Substitutions in a minibinder against a C-type lysozyme inhibitor domain-containing protein

Target sequence: MKMWTLAKMSVAAAALSFAASAASASEITIKLPDSVKVSTNSILYKCGAKDLSVTYYNAGDISLAKLELEDETVVASNVISGSGAKYAGSVYIWWTKGKTASLYNLIDNPEEDKPISCVEQ

Starting binder sequence: SESELAQEARTNKKARLELEAIYQKASNAALAETGKRYDFDFDEFLKILAKLGYKDLEELRKYVKEPEFMKAVVAEIKALEEQ

Co-folded model of the target and the binder:
């Protein structure tokens, strides 16, 4: 059994990458007044050897961070902080300061003294 | 000399928490506008408010919901990066 011509057809299929996304996904919808502007901003971080994609949603008084962790997706809500921007969700704290951020897992590190350090790419 | 907002934040926990909430909203507004997370803390935020002429928390409350307020604050946050 030979794979004799599939590579040539793969090059032609790459041209279709200009098309809109065809991905199917679950979603959560929160209806807001028409006057509320919605902002979505994605930032890629390097956290040791692993990448972490974080998407920030801002809409009026709503501020969320979606953390694309290795085995789960977590939505963390912005909470009060006097330094940087702090988000809490599930067992995680995501705390950004400029281009740096710290990821805490409160089960693995209940003392909150050894976060994973991350840097914006 | 310390601004009246800074004095209120130091001596009144409810005032501090209210001002910290506005500080968070300012950080989020700057991110929403520019896609960039700016590096500034609460003390720097209070200096921005003083520069913009907000004398105390009672006066600030009249303006915090106006689009012009947050626009001015975001402009000052962006200016911090250039220093």
């Amino acid at each position: 059994m030979k794979m004799w011509t599939l590579a040539k057809m793969s090059v032609a299929a790459a041209a279709l990458s200009f098309a809109a996304s065809a991905a199917s996904a679950s979603e959560i919808t929160i209806k807001l007044p028409d006057s509320v502007k919605v902002s979505t901003n994605s930032i890629l971080y390097k956290c040791g050897a692993k990448d972490l994609s974080v998407t920030y949603y801002n809409a009026g008084d709503i501020s969320l961070a979606k953390l694309e962790l290795e085995d789960e997706t977590v939505v963390a809500s912005n909470v009060i902080s006097g330094s940087g921007a702090k988000y809490a969700g599930s067992v995680y704290i995501w705390w950004t300061k400029g281009k740096t951020a710290s990821l805490y897992n409160l089960i693995d590190n209940p003392e909150e003294d050894k976060p994973i350090s991350c840097v914006e790419q | 000399s310390e601004s009246e907002l800074a004095q209120e934040a130091r001596t009144n926990k409810k005032a501090r928490l209210e001002l910290e909430a506005i500080y968070q909203k300012a950080s989020n507004a700057a991110l929403a506008e520019t896609g960039k997370r700016y590096d500034f803390d609460f003390d720097e935020f209070l200096k921005i408010l003083a520069k913009l002429g907000y004398k105390d928390l009672e006066e600030l409350r009249k303006y915090v919901k106006e689009p012009e307020f947050m626009k001015a604050v975001v402009a000052e946050i962006k200016a911090l990066e250039e220093q």

All structures and binding effects described here are computed, and none has been measured.

1. The first baseline is the starting design, in which L31V replaces a helix 2 leucine that rests against target Tyr56. The substitution is predicted to weaken affinity greatly. The variant has no reliably modelled binding position, so its contacts cannot be read. Valine is shorter than leucine and branches at the β-carbon, which may both limit its reach toward the tyrosine and disfavor the helix.

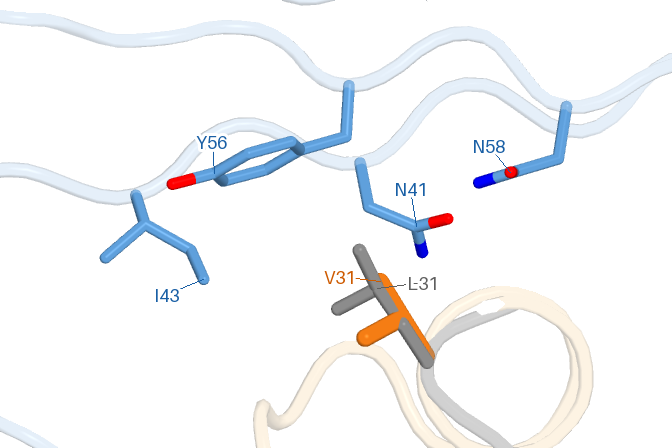
Binder substitution L31V near target Asn41, Ile43, Tyr56 and Asn58, with the old side chain in gray, the new one in orange and target residues in blue. Each close-up shows one of several predicted models, with close polar atoms joined by dashes; the description keeps to bonds found in a majority of the models.

2. E20S and L31I alter binder Glu20, which lies against target Ile80 and Gly82, and Leu31, which meets target Tyr56. In terms of predicted binding, the pair is a large step backward from the baseline. Again the placement of the binder is uncertain. Isoleucine shares valine's β-branch, suggesting that this shape suits position 31 poorly, although the shortened residue 20 may also contribute.

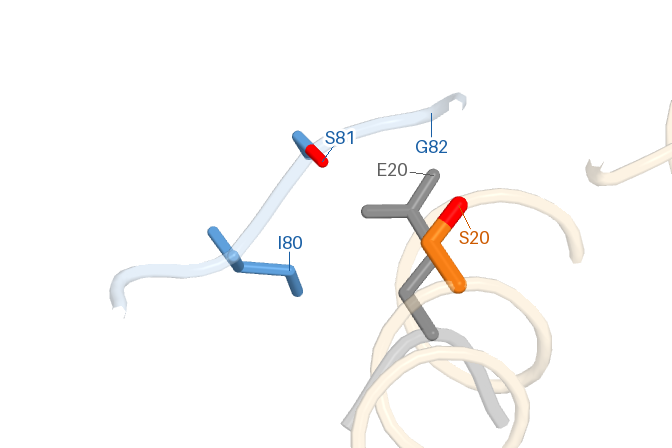
E20S beside target Ile80, Ser81 and Gly82.

3. Y23F removes the hydroxyl from binder Tyr23, which covers target loop residues Ser81, Gly82 and Ser83 and hydrogen-bonds to the backbone of Gly84. Predicted affinity is compromised. Phe23 still touches Gly82 and Ser83, but the Ser81 contact and the hydrogen bond are gone. The hydroxyl probably helps anchor the ring to this loop.

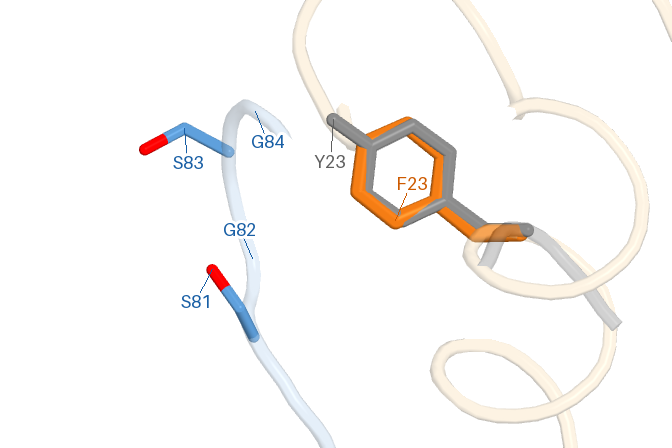
Y23F beside target Ser81, Gly82, Ser83 and Gly84.

4. A32V and F40P change binder Ala32, which sits against target Asn58, and loop residue Phe40, which grazes target Gly84. On this prediction, the pair would make binding weaker. Val32 touches target Ser39 as well as Asn58, while Pro40 has no lasting contact. Binder Leu31 and Asp39 gain contacts, but Tyr23 leaves target Ser81 and Gly82, and Gln24 loses its bond to the Ser81 backbone. Either the bulkier valine or the rigid proline could be shifting helix 2.

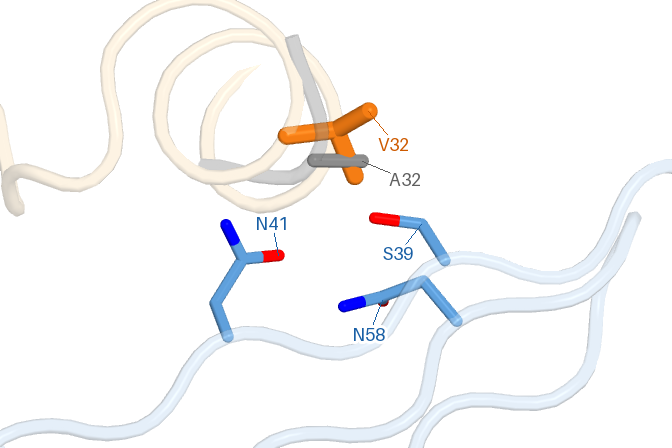
A32V near target Ser39, Asn41 and Asn58.

5. L31M puts methionine in place of the leucine that contacts target Tyr56. In the model, this variant looks like a better binder and becomes the baseline. Met31 keeps Tyr56, adds contact with target Asn41 and hydrogen-bonds to it through its own backbone, although binder Asn28 loses a bond to target Tyr87. A long, flexible, nonpolar side chain appears to spread across these strands more easily than a branched one.

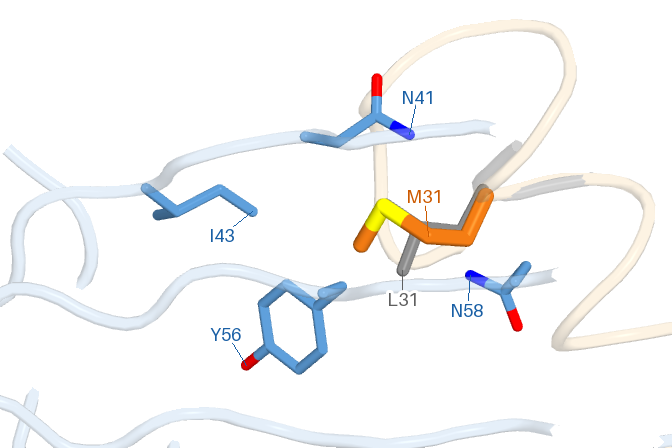
L31M near target Asn41, Ile43, Tyr56 and Asn58.

6. Y23H and F42I replace binder Tyr23, which spans target Ser81 to Gly84, and Phe42 in helix 3, which touches target Gly82 and shares a backbone-to-backbone hydrogen bond with it. The predicted effect is sharply reduced binding. His23 retains only Ser83, Ile42 keeps only the backbone bond, and binder Gln24 loses its bond to the target Ser81 backbone. Both new side chains seem to cover the loop less well, but their effects cannot be separated.

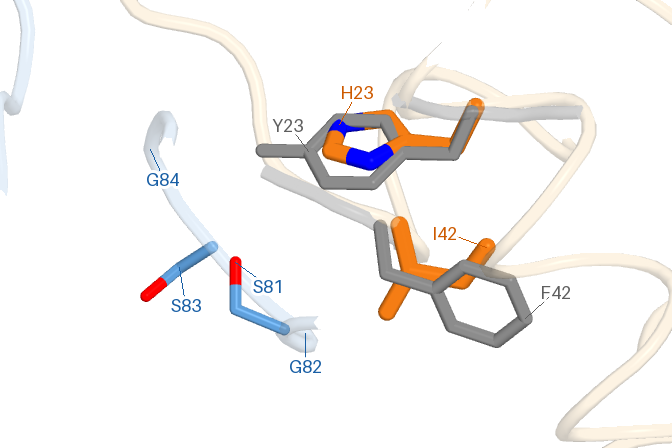
Y23H and F42I around target Ser81, Gly82, Ser83 and Gly84.

7. A21Y and F42L change binder Ala21, at the fringe of target Ile80, and Phe42, which adjoins target Gly82. The pair is predicted to improve affinity, and both substitutions are carried forward. Tyr21 only brushes target Asp61, while Leu42 preserves both interactions with Gly82. Binder Glu20 gains target Ser81 and binder Asp41 gains target Ser83, though the Met31 backbone bond lapses. A closer fit around the loop may explain the gain, which cannot be assigned to either substitution alone.

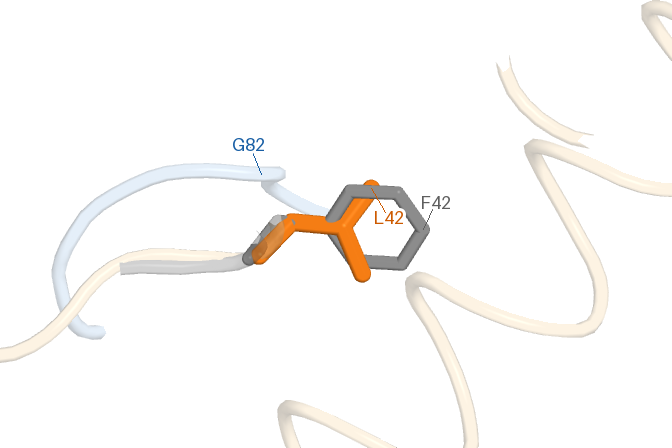
F42L beside target Gly82.

8. E20S and Y23S shorten binder Glu20, now touching target Ile80, Ser81 and Gly82, and Tyr23, which covers target Ser81 to Gly84. For computed binding, this is a major step down from the baseline. Ser20 makes only glancing contact and Ser23 none that persists. Binder Gln24 moves toward target Val79, Ile80 and Ser81 and away from Gly84, while binder Asp41 and Leu42 lose their packing against the loop. The serines are probably too small to fill the vacated space.

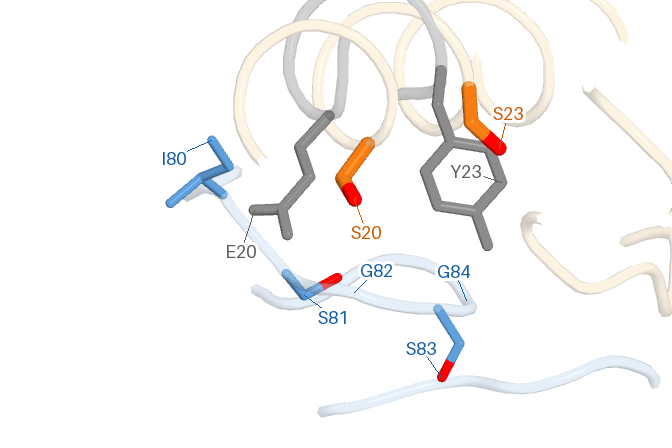
E20S and Y23S along the target loop from Ile80 to Gly84.

9. N28Q and A32S alter binder Asn28, which hydrogen-bonds to target Ser63 and Asn78, and Ala32, next to target Asn58. Modelled affinity is severely compromised. Gln28 touches Ser63 but trades both bonds for one to target Tyr87, and Ser32 bonds to target Ser39 and Asn58. Binder Tyr21 also bonds to target Asp61, while binder Tyr23 loses target Ser81 and Arg37 exchanges target Ala85 for Tyr56. The new bonds evidently do not compensate, perhaps because glutamine is too long for the asparagine's site, though the serine may share the cost.

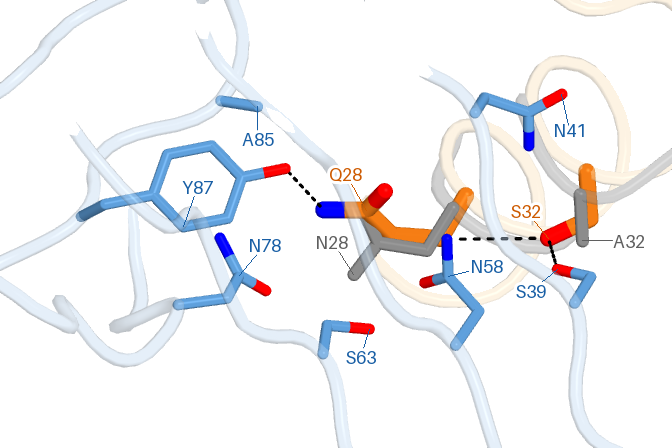
N28Q and A32S near target Ser39, Asn58, Ser63, Asn78 and Tyr87.

10. K25S and M31N replace binder Lys25, here hydrogen-bonded to the backbone of target Asp61, and Met31, which lies over target Asn41 and Tyr56. According to the prediction, binding would be weaker. Ser25 makes no sustained contact, and Asn31 gives up the methionine's packing for a hydrogen bond to target Asn58. Several neighboring contacts also rearrange. Losing nonpolar cover over Tyr56 and losing the positive charge near Asp61 are both plausible causes.

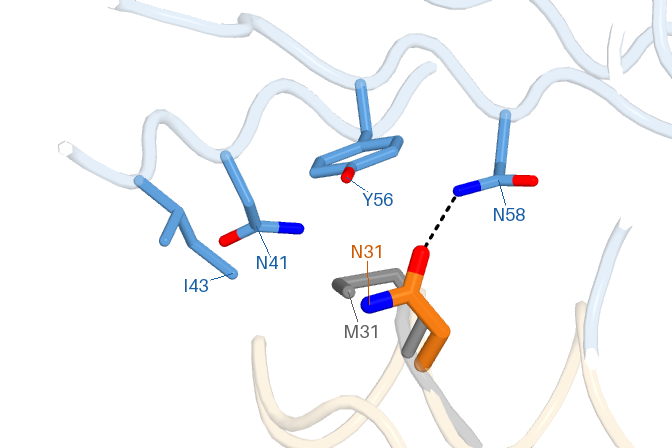
M31N near target Asn41, Ile43, Tyr56 and Asn58.

11. R37L replaces the binder loop arginine that touches target Ala85 and Gly98 and hydrogen-bonds to Tyr87 and Thr96. The modelled variant looks like a far worse binder than the baseline. Leu37 contacts only target Tyr56 and Thr96, and binder Gln24 loses its bond to the target Ser81 backbone. Leucine has no side-chain hydrogen-bonding group and is probably too short to span this patch.

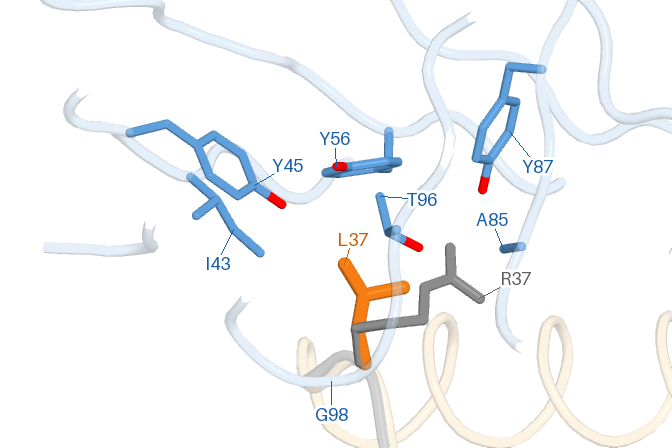
R37L near target Tyr56, Ala85, Tyr87, Thr96 and Gly98.

12. E20Q and K25R are conservative substitutions at binder Glu20, against target Ile80 to Gly82, and Lys25, bonded to the target Asp61 backbone. The calculation indicates reduced binding. Gln20 keeps the same contacts and Arg25 forms a salt bridge with Asp61, while binder Tyr23 loses target Ser81. These small differences do not clearly explain the decline.

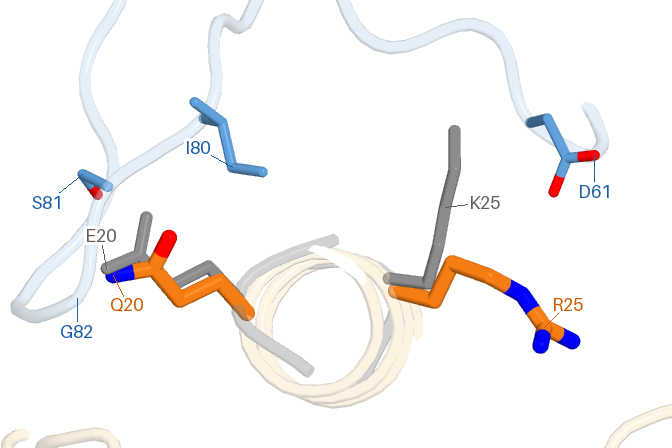
E20Q and K25R near target Asp61, Ile80, Ser81 and Gly82.

13. L17T and R37W change binder Leu17, which leans on target Ile80, and Arg37, which engages target Ala85, Tyr87, Thr96 and Gly98. The pair is predicted to improve affinity and enters the baseline. Thr17 only skims Ile80. Trp37 touches all four of the arginine's partners plus target Tyr56, with a hydrogen bond to Tyr56 replacing the previous two. Binder Met31 gains target Ile43, Tyr23 loses target Ser81, and Gln24 moves a backbone-directed bond from target Gly84 to Val79. The broad indole, which also donates a hydrogen bond, plausibly suits this partly aromatic patch, but it is not tested apart from L17T.

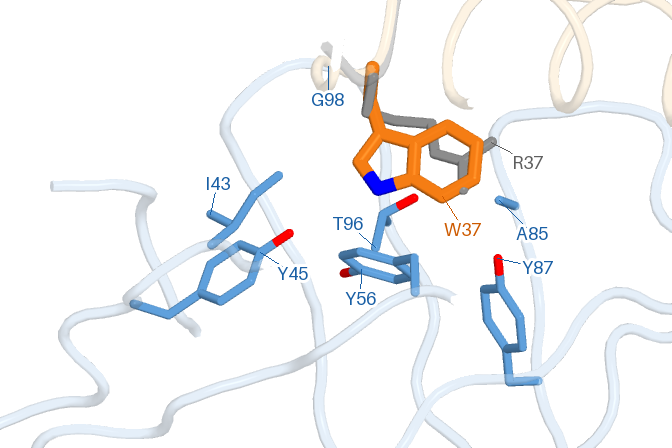
R37W near target Ile43, Tyr56, Ala85, Tyr87, Thr96 and Gly98.

14. E4R and E20T alter binder Glu4, a helix 1 residue with no regular target contact, and Glu20, against target Ile80 to Gly82. In predicted binding, the pair is neither a clear gain nor a clear loss, and the baseline stands. Arg4 remains off the interface. Thr20 holds Ile80 and Ser81 but not Gly82, and binder Gln24 loses its bond to target Val79. Threonine's methyl group may preserve enough packing, suggesting that a negative charge is not essential here.

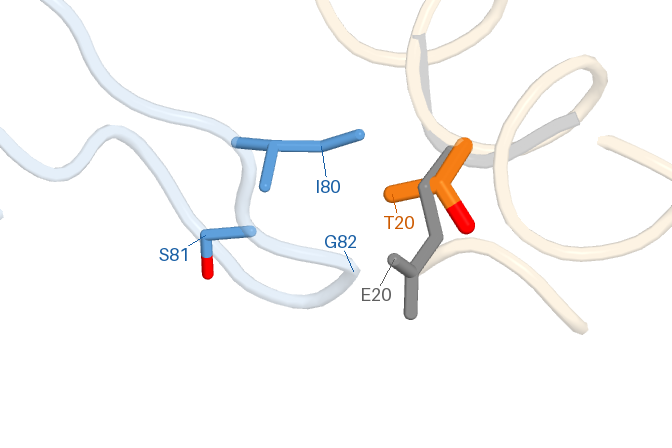
E20T beside target Ile80, Ser81 and Gly82.

15. Y63H replaces binder Tyr63, a helix 4 residue that does not consistently touch the target. Computed affinity is essentially unaltered, and the substitution is not kept. His63 is likewise outside the interface, which probably accounts for the lack of effect.

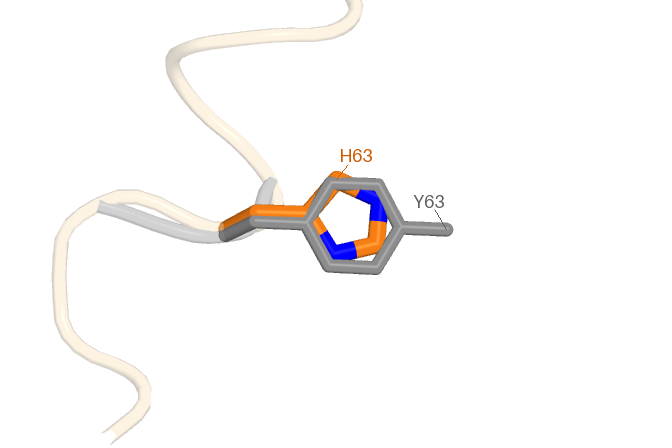
Y63H in the binder, with no target residue near enough to be drawn.

16. E20A and L42E change binder Glu20, against target Ile80 to Gly82, and Leu42, which touches and hydrogen-bonds to target Gly82. On this prediction, the pair would make binding weaker. Ala20 makes only faint contact with Ile80 and Ser81, Glu42 keeps both Gly82 interactions, and binder Gln24 loses its bond to target Val79. Reduced packing at position 20 is one likely cause, and a charge beside the uncharged loop is another.

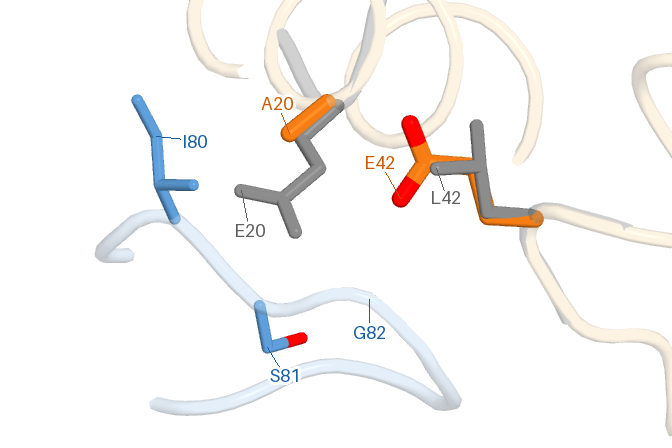
E20A and L42E around target Ile80, Ser81 and Gly82.

The best design overall is variant 13, which carries L17T, A21Y, L31M, R37W and F42L. It is predicted to bind far better than the starting design, and its interface is modelled with confidence.

Final binder sequence: SESELAQEARTNKKARTELEYIYQKASNAAMAETGKWYDFDLDEFLKILAKLGYKDLEELRKYVKEPEFMKAVVAEIKALEEQ

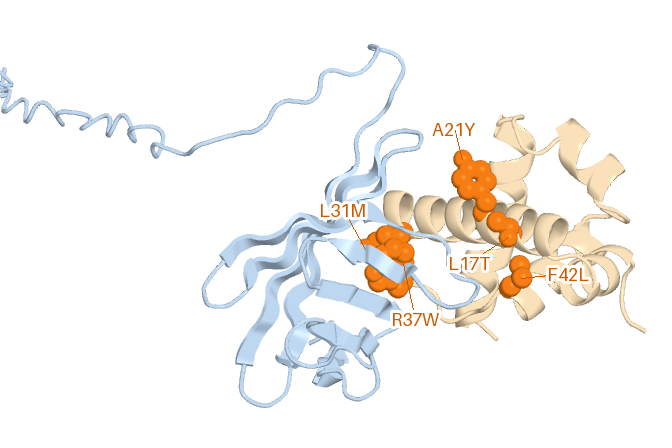
The whole final complex, with the target in pale blue, the binder in pale orange and side chains that differ from the start as orange spheres.

The predictions favor a binder that covers both the target loop from Val79 to Gly84 and the adjacent strands. On the loop, they favor tyrosine at binder position 23, for its ring and its bond to the Gly84 backbone. Position 20 appears to need enough bulk to meet Ile80 and Ser81, as glutamate and threonine do, although glutamine paired with K25R fares worse. Position 42 bonds to target Gly82 through its backbone, and leucine is the side chain retained there. Binder Asp41 adds contact with target Ser83.

On the strands, the predictions favor a flexible, nonpolar methionine at position 31, over target Asn41, Ile43 and Tyr56. Position 37 appears to need a large side chain that can hydrogen-bond, with tryptophan reaching target Tyr56, Ala85, Tyr87, Thr96 and Gly98. Between the two regions, binder Gln24 bonds to target Asn78 and the Val79 backbone, Asn28 bonds to target Ser63 and Asn78, and Lys25 forms a salt bridge with target Asp61. A small alanine at position 32 sits against target Asn58.

The single substitutions argue against valine at position 31, leucine at 37 and removal of the Tyr23 hydroxyl. Paired substitutions argue, less certainly, against isoleucine or asparagine at 31, serine or alanine at 20, smaller residues at 23, glutamine at 28, larger residues at 32, and isoleucine or glutamate at 42. Extra hydrogen bonds do not by themselves improve predicted affinity, and the changes tried away from the interface bring no predicted gain.